# Changing a nanobody against a YdhG-like protein

The target is a bacterial YdhG-like domain-containing protein.

Target sequence: MFAPKVRKHAPHQFVLDAIEHLSPATRPMFGCLAVYLQEKIVFILRDRPRAPQDNGLWIATTIEHHASLRRDFPNLRSIGVLGKDVTGWQILPADAPDFEEAALRACAMVEARDPRIGKIPKARRKPKSRR

Starting nanobody sequence: QVQLVESGGGSVQAGGSLRLSCAASGSIFSTRAAAWFRQAPGKGREGVAVIEYLKMYSDAVKGRFTISQDNAKNTLYLQMNSLKPEDTAMYYCAAGGPRPSSGDFSTPEAYEYWGQGTQVTVSS

This is the structural model for those sequences.
Amino acid sequence: MFAPKVRKHAPHQFVLDAIEHLSPATRPMFGCLAVYLQEKIVFILRDRPRAPQDNGLWIATTIEHHASLRRDFPNLRSIGVLGKDVTGWQILPADAPDFEEAALRACAMVEARDPRIGKIPKARRKPKSRR
Amino acid sequence: QVQLVESGGGSVQAGGSLRLSCAASGSIFSTRAAAWFRQAPGKGREGVAVIEYLKMYSDAVKGRFTISQDNAKNTLYLQMNSLKPEDTAMYYCAAGGPRPSSGDFSTPEAYEYWGQGTQVTVSS
């Protein structure tokens, strides 16, 4: 009989709690957790021991929105583990003093359907079960 | 039926670099998850790098390996820098099926199409 697991929730569970009413879906990848609203990916949640400077809430966005998002999020920055390439994605770092406030603000923005957050992923939506 | 063929493997001393290529027989990488996996002798096949909504890497290769794709050439690449002996493995190219997967993209079960592999050997 396997012992019950410690109640380990998702990385930065408070983010999922804040958007629970929007019915988010989640998908793991390399120990991170991708968060979707309908067909869009909006966030990746990371809380891993390796490269802890990249822990936090990653925001799905594009380069043209970086300047305006930086005005909303003073600690917003590019993500180190994504290498030298400038990516559209930006991070609210978990080690920033404003992390919880910033993450909750990002949650409010996706609830308001802010067009600067969210991307349609390469893969099409999962097919419905039509049998 | 799509086929994937890896190339670019070989032997290199620690600290060296290699660039792996994966040629697809059709247009697959622009619309499906694309990944590199590796398998060392006696071990399971493990995720190395994935492109889906961004590029993601295992902790073991982060900062040293770069995945990329060229959709005009139907080719996926893995640039491997600062190679270590523990990177020695058979490297496999993989692509998702025609429908989106809800599973973990860092596991083999998320992928339908596989190449035959190319060997990378890193000596001390």

The site spans strands (including target R27, M29, I41 and I44), loops (F30, R48, R50, W89) and helices (L82, K122). Numbering is sequential along each chain, not by an antibody scheme.

All structures and outcomes here are computed predictions, untested by experiment. Each mutant is compared with the working design, the best so far, and its change is dropped unless stated otherwise.

## 1. F29D

Q: In the model, does F29D in the binder's CDR1 tighten or loosen the complex?

A: It loosens it greatly. Binder F29 makes a backbone hydrogen bond to target K122, whereas D29 has no lasting contact. Binder R32 and I51 also lose their bonds to K122, and new CDR3 contacts with target R27 do not compensate. The ring may help hold CDR1 in shape.

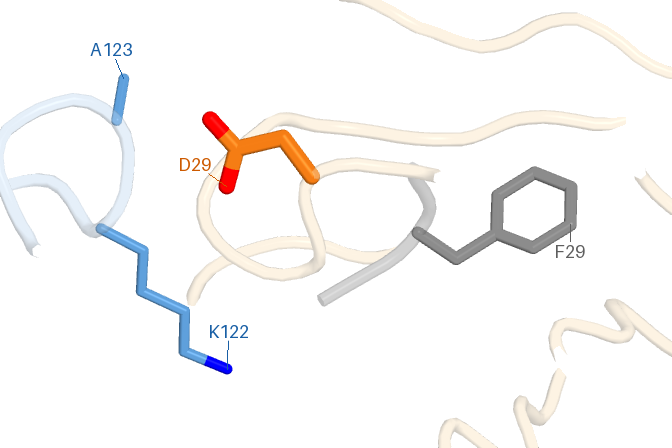
F29D near target K122 and A123, with the old binder overlaid on the new pose: old side chain gray, new orange, target residues blue. These views use one predicted model apiece and draw its polar contacts as dashes; the description keeps to bonds found in a majority of the models.

## 2. E52L

Q: Is E52L in CDR2 bad news for predicted binding?

A: Yes, very bad news. The glutamate grazes target P121 and K122, while leucine grazes target Y36 instead. Binder Y53 gains packing on Y36, but binder I51 loses its bond to K122. An acid probably suits this lysine's surroundings better than a hydrocarbon does.

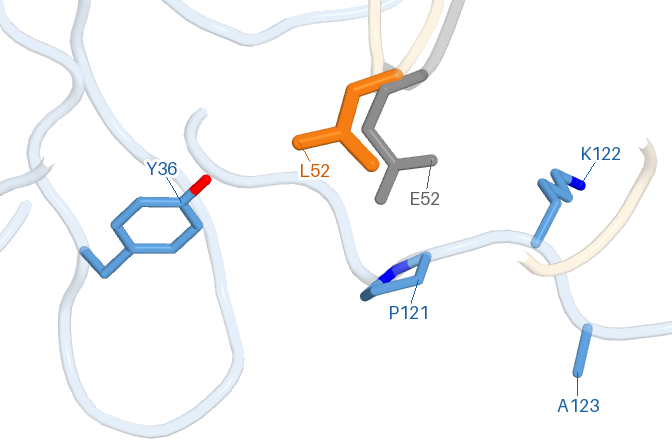
E52L with target Y36, P121, K122 and A123.

## 3. S101Y

Q: Say whether S101Y in CDR3 raises predicted binding.

A: It doesn't; it lowers it. Both residues make a backbone hydrogen bond to target R27, so the ring adds no contact. Binder I51 loses its bond to target K122, but the cause of the decline is unclear.

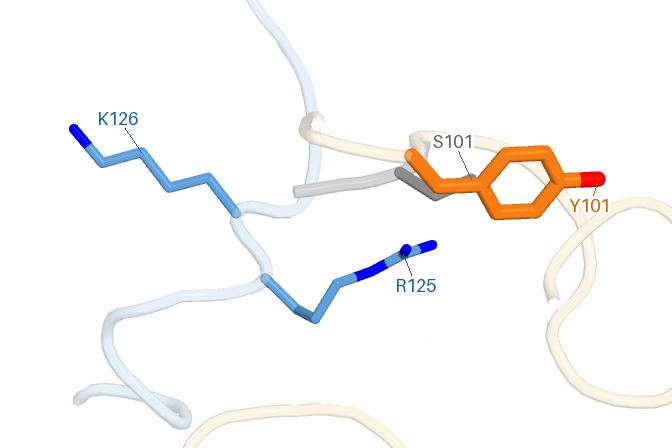
S101Y with target R125 and K126.

## 4. D59R

Q: Evaluate D59R in CDR2: is the predicted binder better, worse or equivalent?

A: Much worse. Binder D59 forms salt bridges with target R46 and R48 and a backbone hydrogen bond to R50. Arginine loses these and, though still resting on R50, brings positive charge close to it. Attraction appears to give way to repulsion.

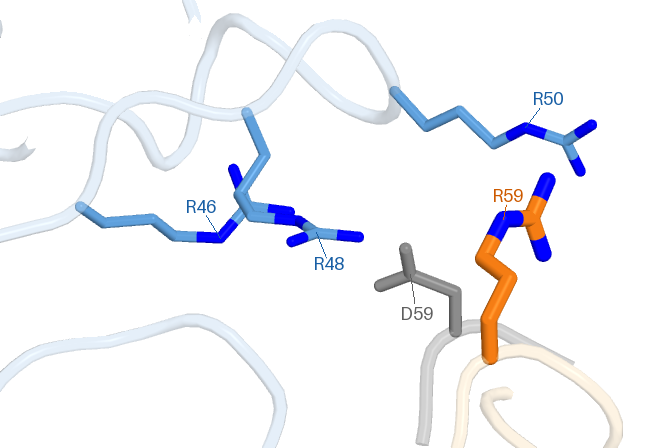
D59R with target R46, R48 and R50.

## 5. D59L

Q: Choose a label for the computed effect of D59L: beneficial, detrimental or neutral.

A: Strongly detrimental. Leucine lies against target R48 and R50 but makes none of the aspartate's salt bridges. Since a neutral replacement also fares badly, losing the acid seems costly even without repulsion.

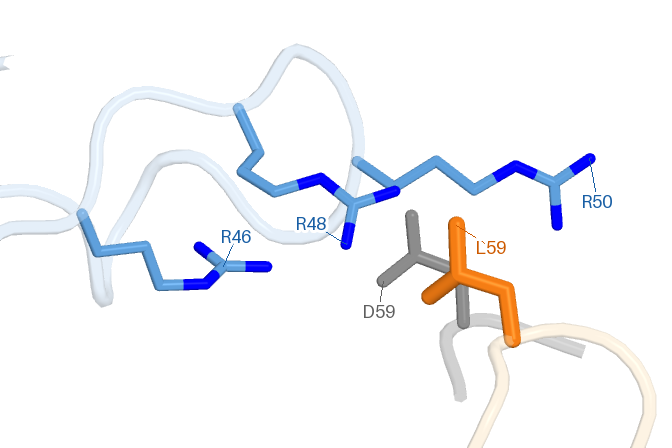
D59L with target R46, R48 and R50.

## 6. L54F

Q: What verdict would you give L54F in CDR2?

A: Unfavourable; predicted binding goes down. Leucine nestles against target I44 and W89, and phenylalanine additionally reaches M29 and I41. However, binder R32 and I51 lose their bonds to target K122, and binder V50 leaves M29. The larger ring may fit only by displacing its neighbours.

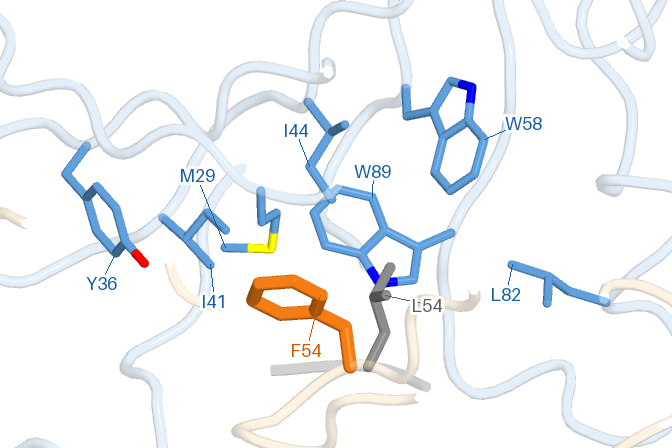
L54F with target M29, I41, I44 and W89.

## 7. Y57L

Q: Does Y57L in CDR2 tighten or loosen the modelled complex?

A: It loosens it. Either residue only brushes target F30, but binder M56 loses its packing against target W58. The tyrosine may support the neighbouring side chains more than it binds directly.

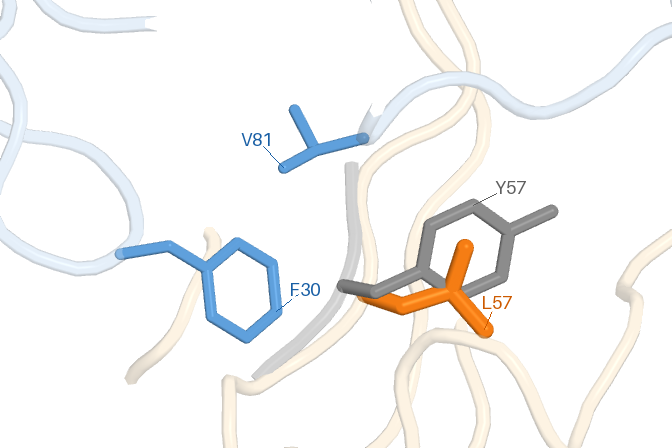
Y57L with target F30 and V81.

## 8. Y53T

Q: Is Y53T in CDR2 bad news for predicted binding?

A: No, it's good news, and Y53T enters the working design. Threonine keeps the tyrosine's contacts with target I41 and P121, and binder E52 gains a hydrogen bond to the backbone of target K122. Removing a poorly fitting phenol may let the loop settle. Binder V50 leaves target M29 and binder I51 loses its K122 bond, so those contacts look dispensable.

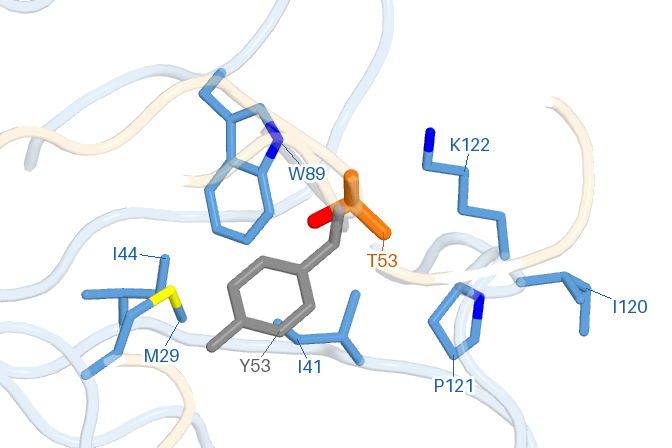
Y53T with target I41, P121 and K122.

## 9. G96E

Q: Say whether G96E in CDR3 raises predicted binding.

A: It does, and the change is kept. Glycine has no stable contact, whereas glutamate forms a salt bridge with target R27. Binder T31 also settles against target P127, while binder T53 eases away from target I41. The new charge pair is the likeliest source of the gain.

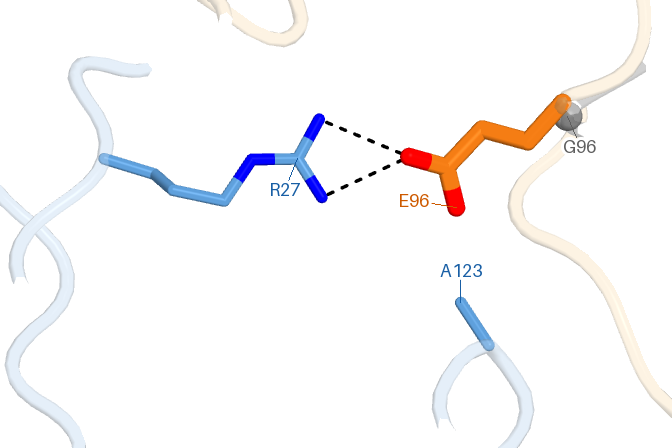
G96E with target R27 and A123.

## 10. Y57W

Q: Evaluate Y57W: is the predicted binder better, worse or equivalent?

A: Much worse. Where tyrosine skims target F30, tryptophan presses on target T87, and the pose shifts. Binder E52 and T53 gain hydrogen bonds around target K122, but binder L54 loses target I44, W58 and L82. Both replacements at position 57 cost a neighbour its packing, suggesting that tyrosine's shape helps seat CDR2.

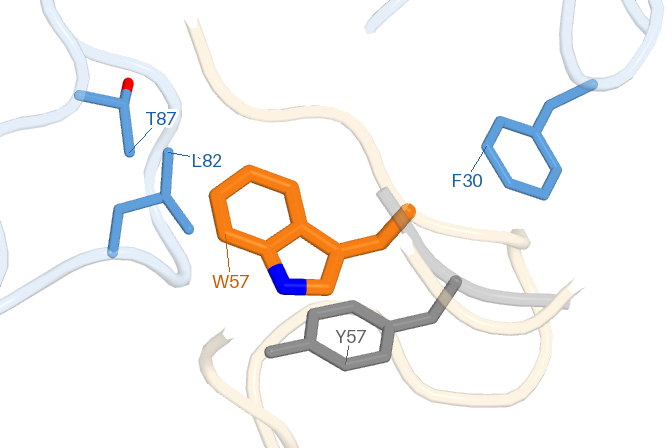
Y57W with target F30, L82 and T87.

## 11. T53F

Q: Choose a label for the computed effect of T53F: beneficial, detrimental or neutral.

A: Beneficial, and the working design takes it on. Threonine by now makes only glancing contacts, while phenylalanine sits among target M29, A34, Y36, I41, I44 and W89. Binder E52 gives up packing on target P121. This largely hydrophobic pocket seems to welcome a ring without the original tyrosine's hydroxyl, which is costly to bury unpaired.

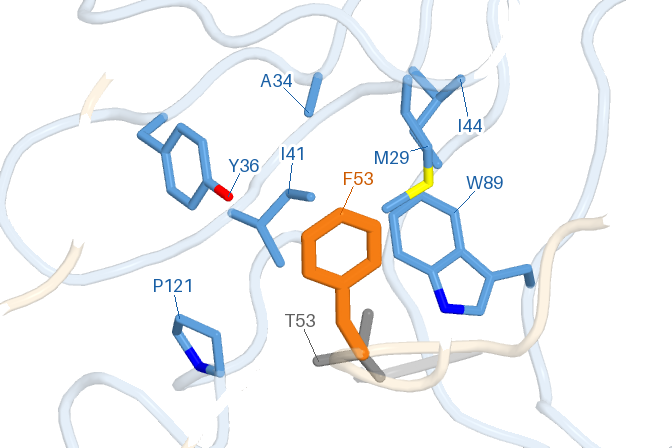
T53F with target M29, A34, Y36, I41, I44 and W89.

## 12. G103D

Q: What verdict would you give G103D in CDR3?

A: Neutral; predicted binding is about flat, so glycine stays. Both residues hydrogen-bond to target R27 through the backbone, and the aspartate adds no salt bridge. Merely placing an acid near an arginine is apparently not enough.

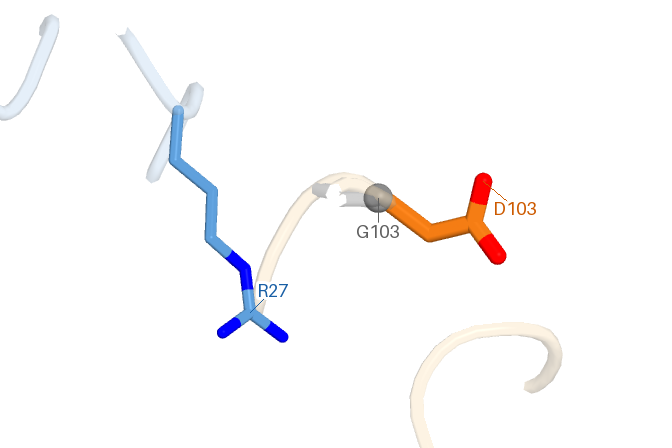
G103D with target R27.

## 13. A34Y

Q: Does A34Y in the binder's CDR1 tighten or loosen the modelled complex?

A: It loosens it. Alanine lightly touches target K122, and tyrosine finds no steady partner. Binder F29 and E52 both lose their hydrogen bonds to K122, so the bulky ring probably disturbs the residues that cradle this lysine.

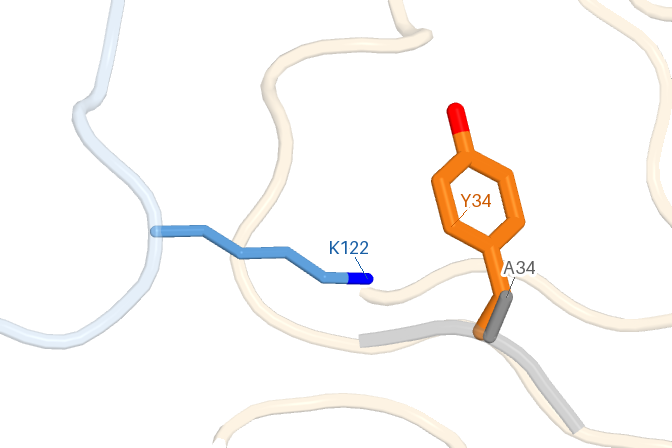
Binder A34Y with target K122.

## 14. S30R

Q: Is S30R in CDR1 bad news for predicted binding?

A: No, it's neither good nor bad, and serine stays. Both side chains are only at the fringe of target K122. The arginine may point toward solvent, where its charge would matter little.

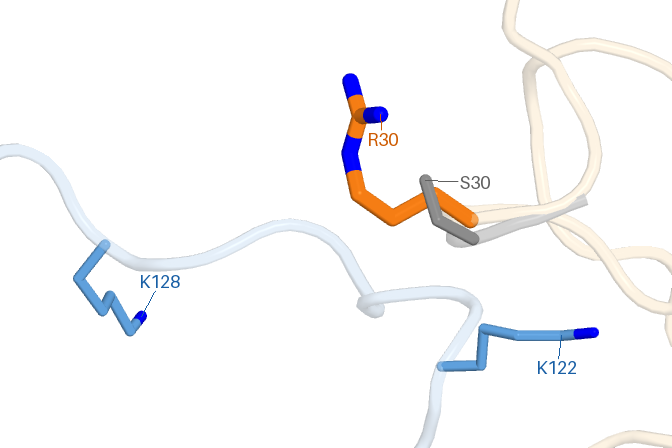
S30R with target K122 and K128.

## 15. F53H

Q: Say whether F53H raises predicted binding.

A: It doesn't; it lowers it. Histidine contacts target I41 and P121, as the original tyrosine does, and abandons the rest of phenylalanine's pocket. Binder E52 and P100 also lose contacts with target A123. The pocket appears to prefer a nonpolar ring to a polar one.

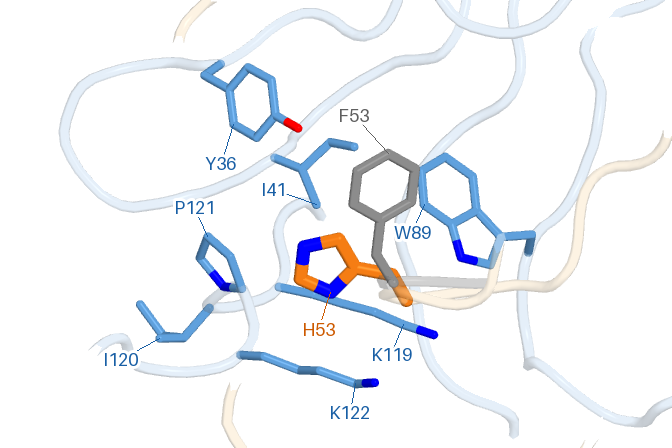
F53H with target Y36, I41, W89 and P121.

## 16. S102Y

Q: Evaluate S102Y in CDR3: is the predicted binder better, worse or equivalent?

A: Much worse. Serine just reaches target T26 and R27, but the tyrosine mutant has no reliable predicted placement, so its contacts cannot be read. Crowding at this turn is possible but unproven.

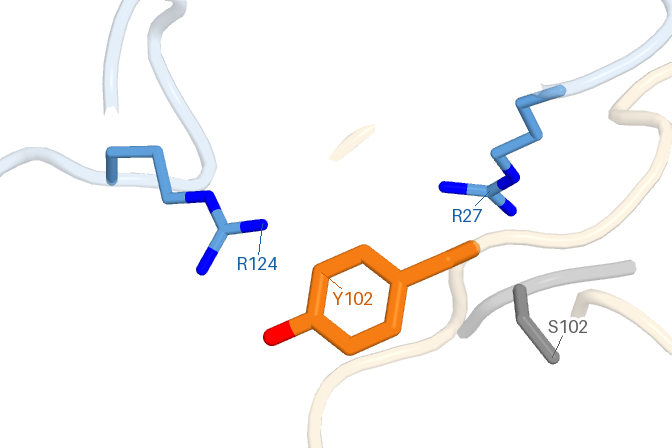
S102Y overlaid on the earlier design's pose, with target R27 and R124.

## 17. A33E

Q: Choose a label for the computed effect of A33E in CDR1: beneficial, detrimental or neutral.

A: Strongly detrimental. Alanine has no persistent target contact, and glutamate only grazes target K122 and A123. Binder E52 loses its hydrogen bonds to the backbone of both, along with its packing on K122. The added acid may crowd or repel E52.

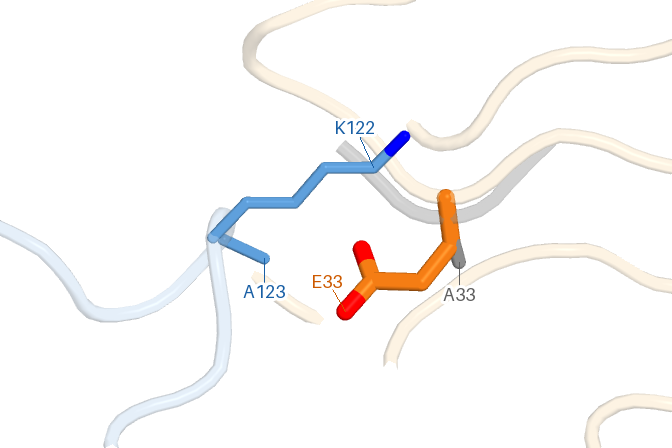
A33E with target K122 and A123.

## What this target wants from a binder

The best design differs from the start by Y53F, reached through threonine, and G96E. It is predicted to bind far better, with a confidently modelled interface.

Final sequence: QVQLVESGGGSVQAGGSLRLSCAASGSIFSTRAAAWFRQAPGKGREGVAVIEFLKMYSDAVKGRFTISQDNAKNTLYLQMNSLKPEDTAMYYCAAEGPRPSSGDFSTPEAYEYWGQGTQVTVSS

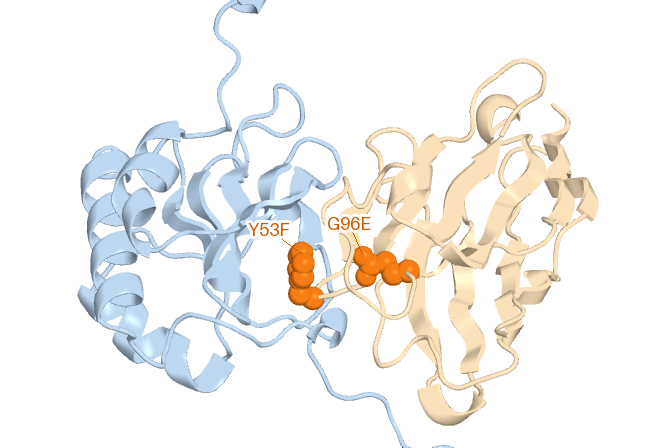
The final complex, with the target pale blue, the binder pale orange and side chains that differ from the start as orange spheres.

The predictions favor a hydrophobic centre in CDR2. Binder position 53 does best with a nonpolar ring in the pocket around target I41, I44 and W89, and position 54 prefers leucine to phenylalanine. Binder M56 and F105 add packing around target M29, though neither is varied here.

Around that centre, the predictions favor well-placed acids: binder D59 against target R48 and R50, E96 against R27, and E52 at the backbone of K122 and A123. Binder K55, also untested, pairs with target D85.

They also favor keeping binder F29 and Y57, which seem to support their loops, and small residues at 33, 34, 101 and 102. Positions 30 and 103 tolerate the changes tried, without gain. Avoid removing the acid at 52 or 59, putting a polar ring at 53, or adding bulk that makes new contacts at the expense of established ones.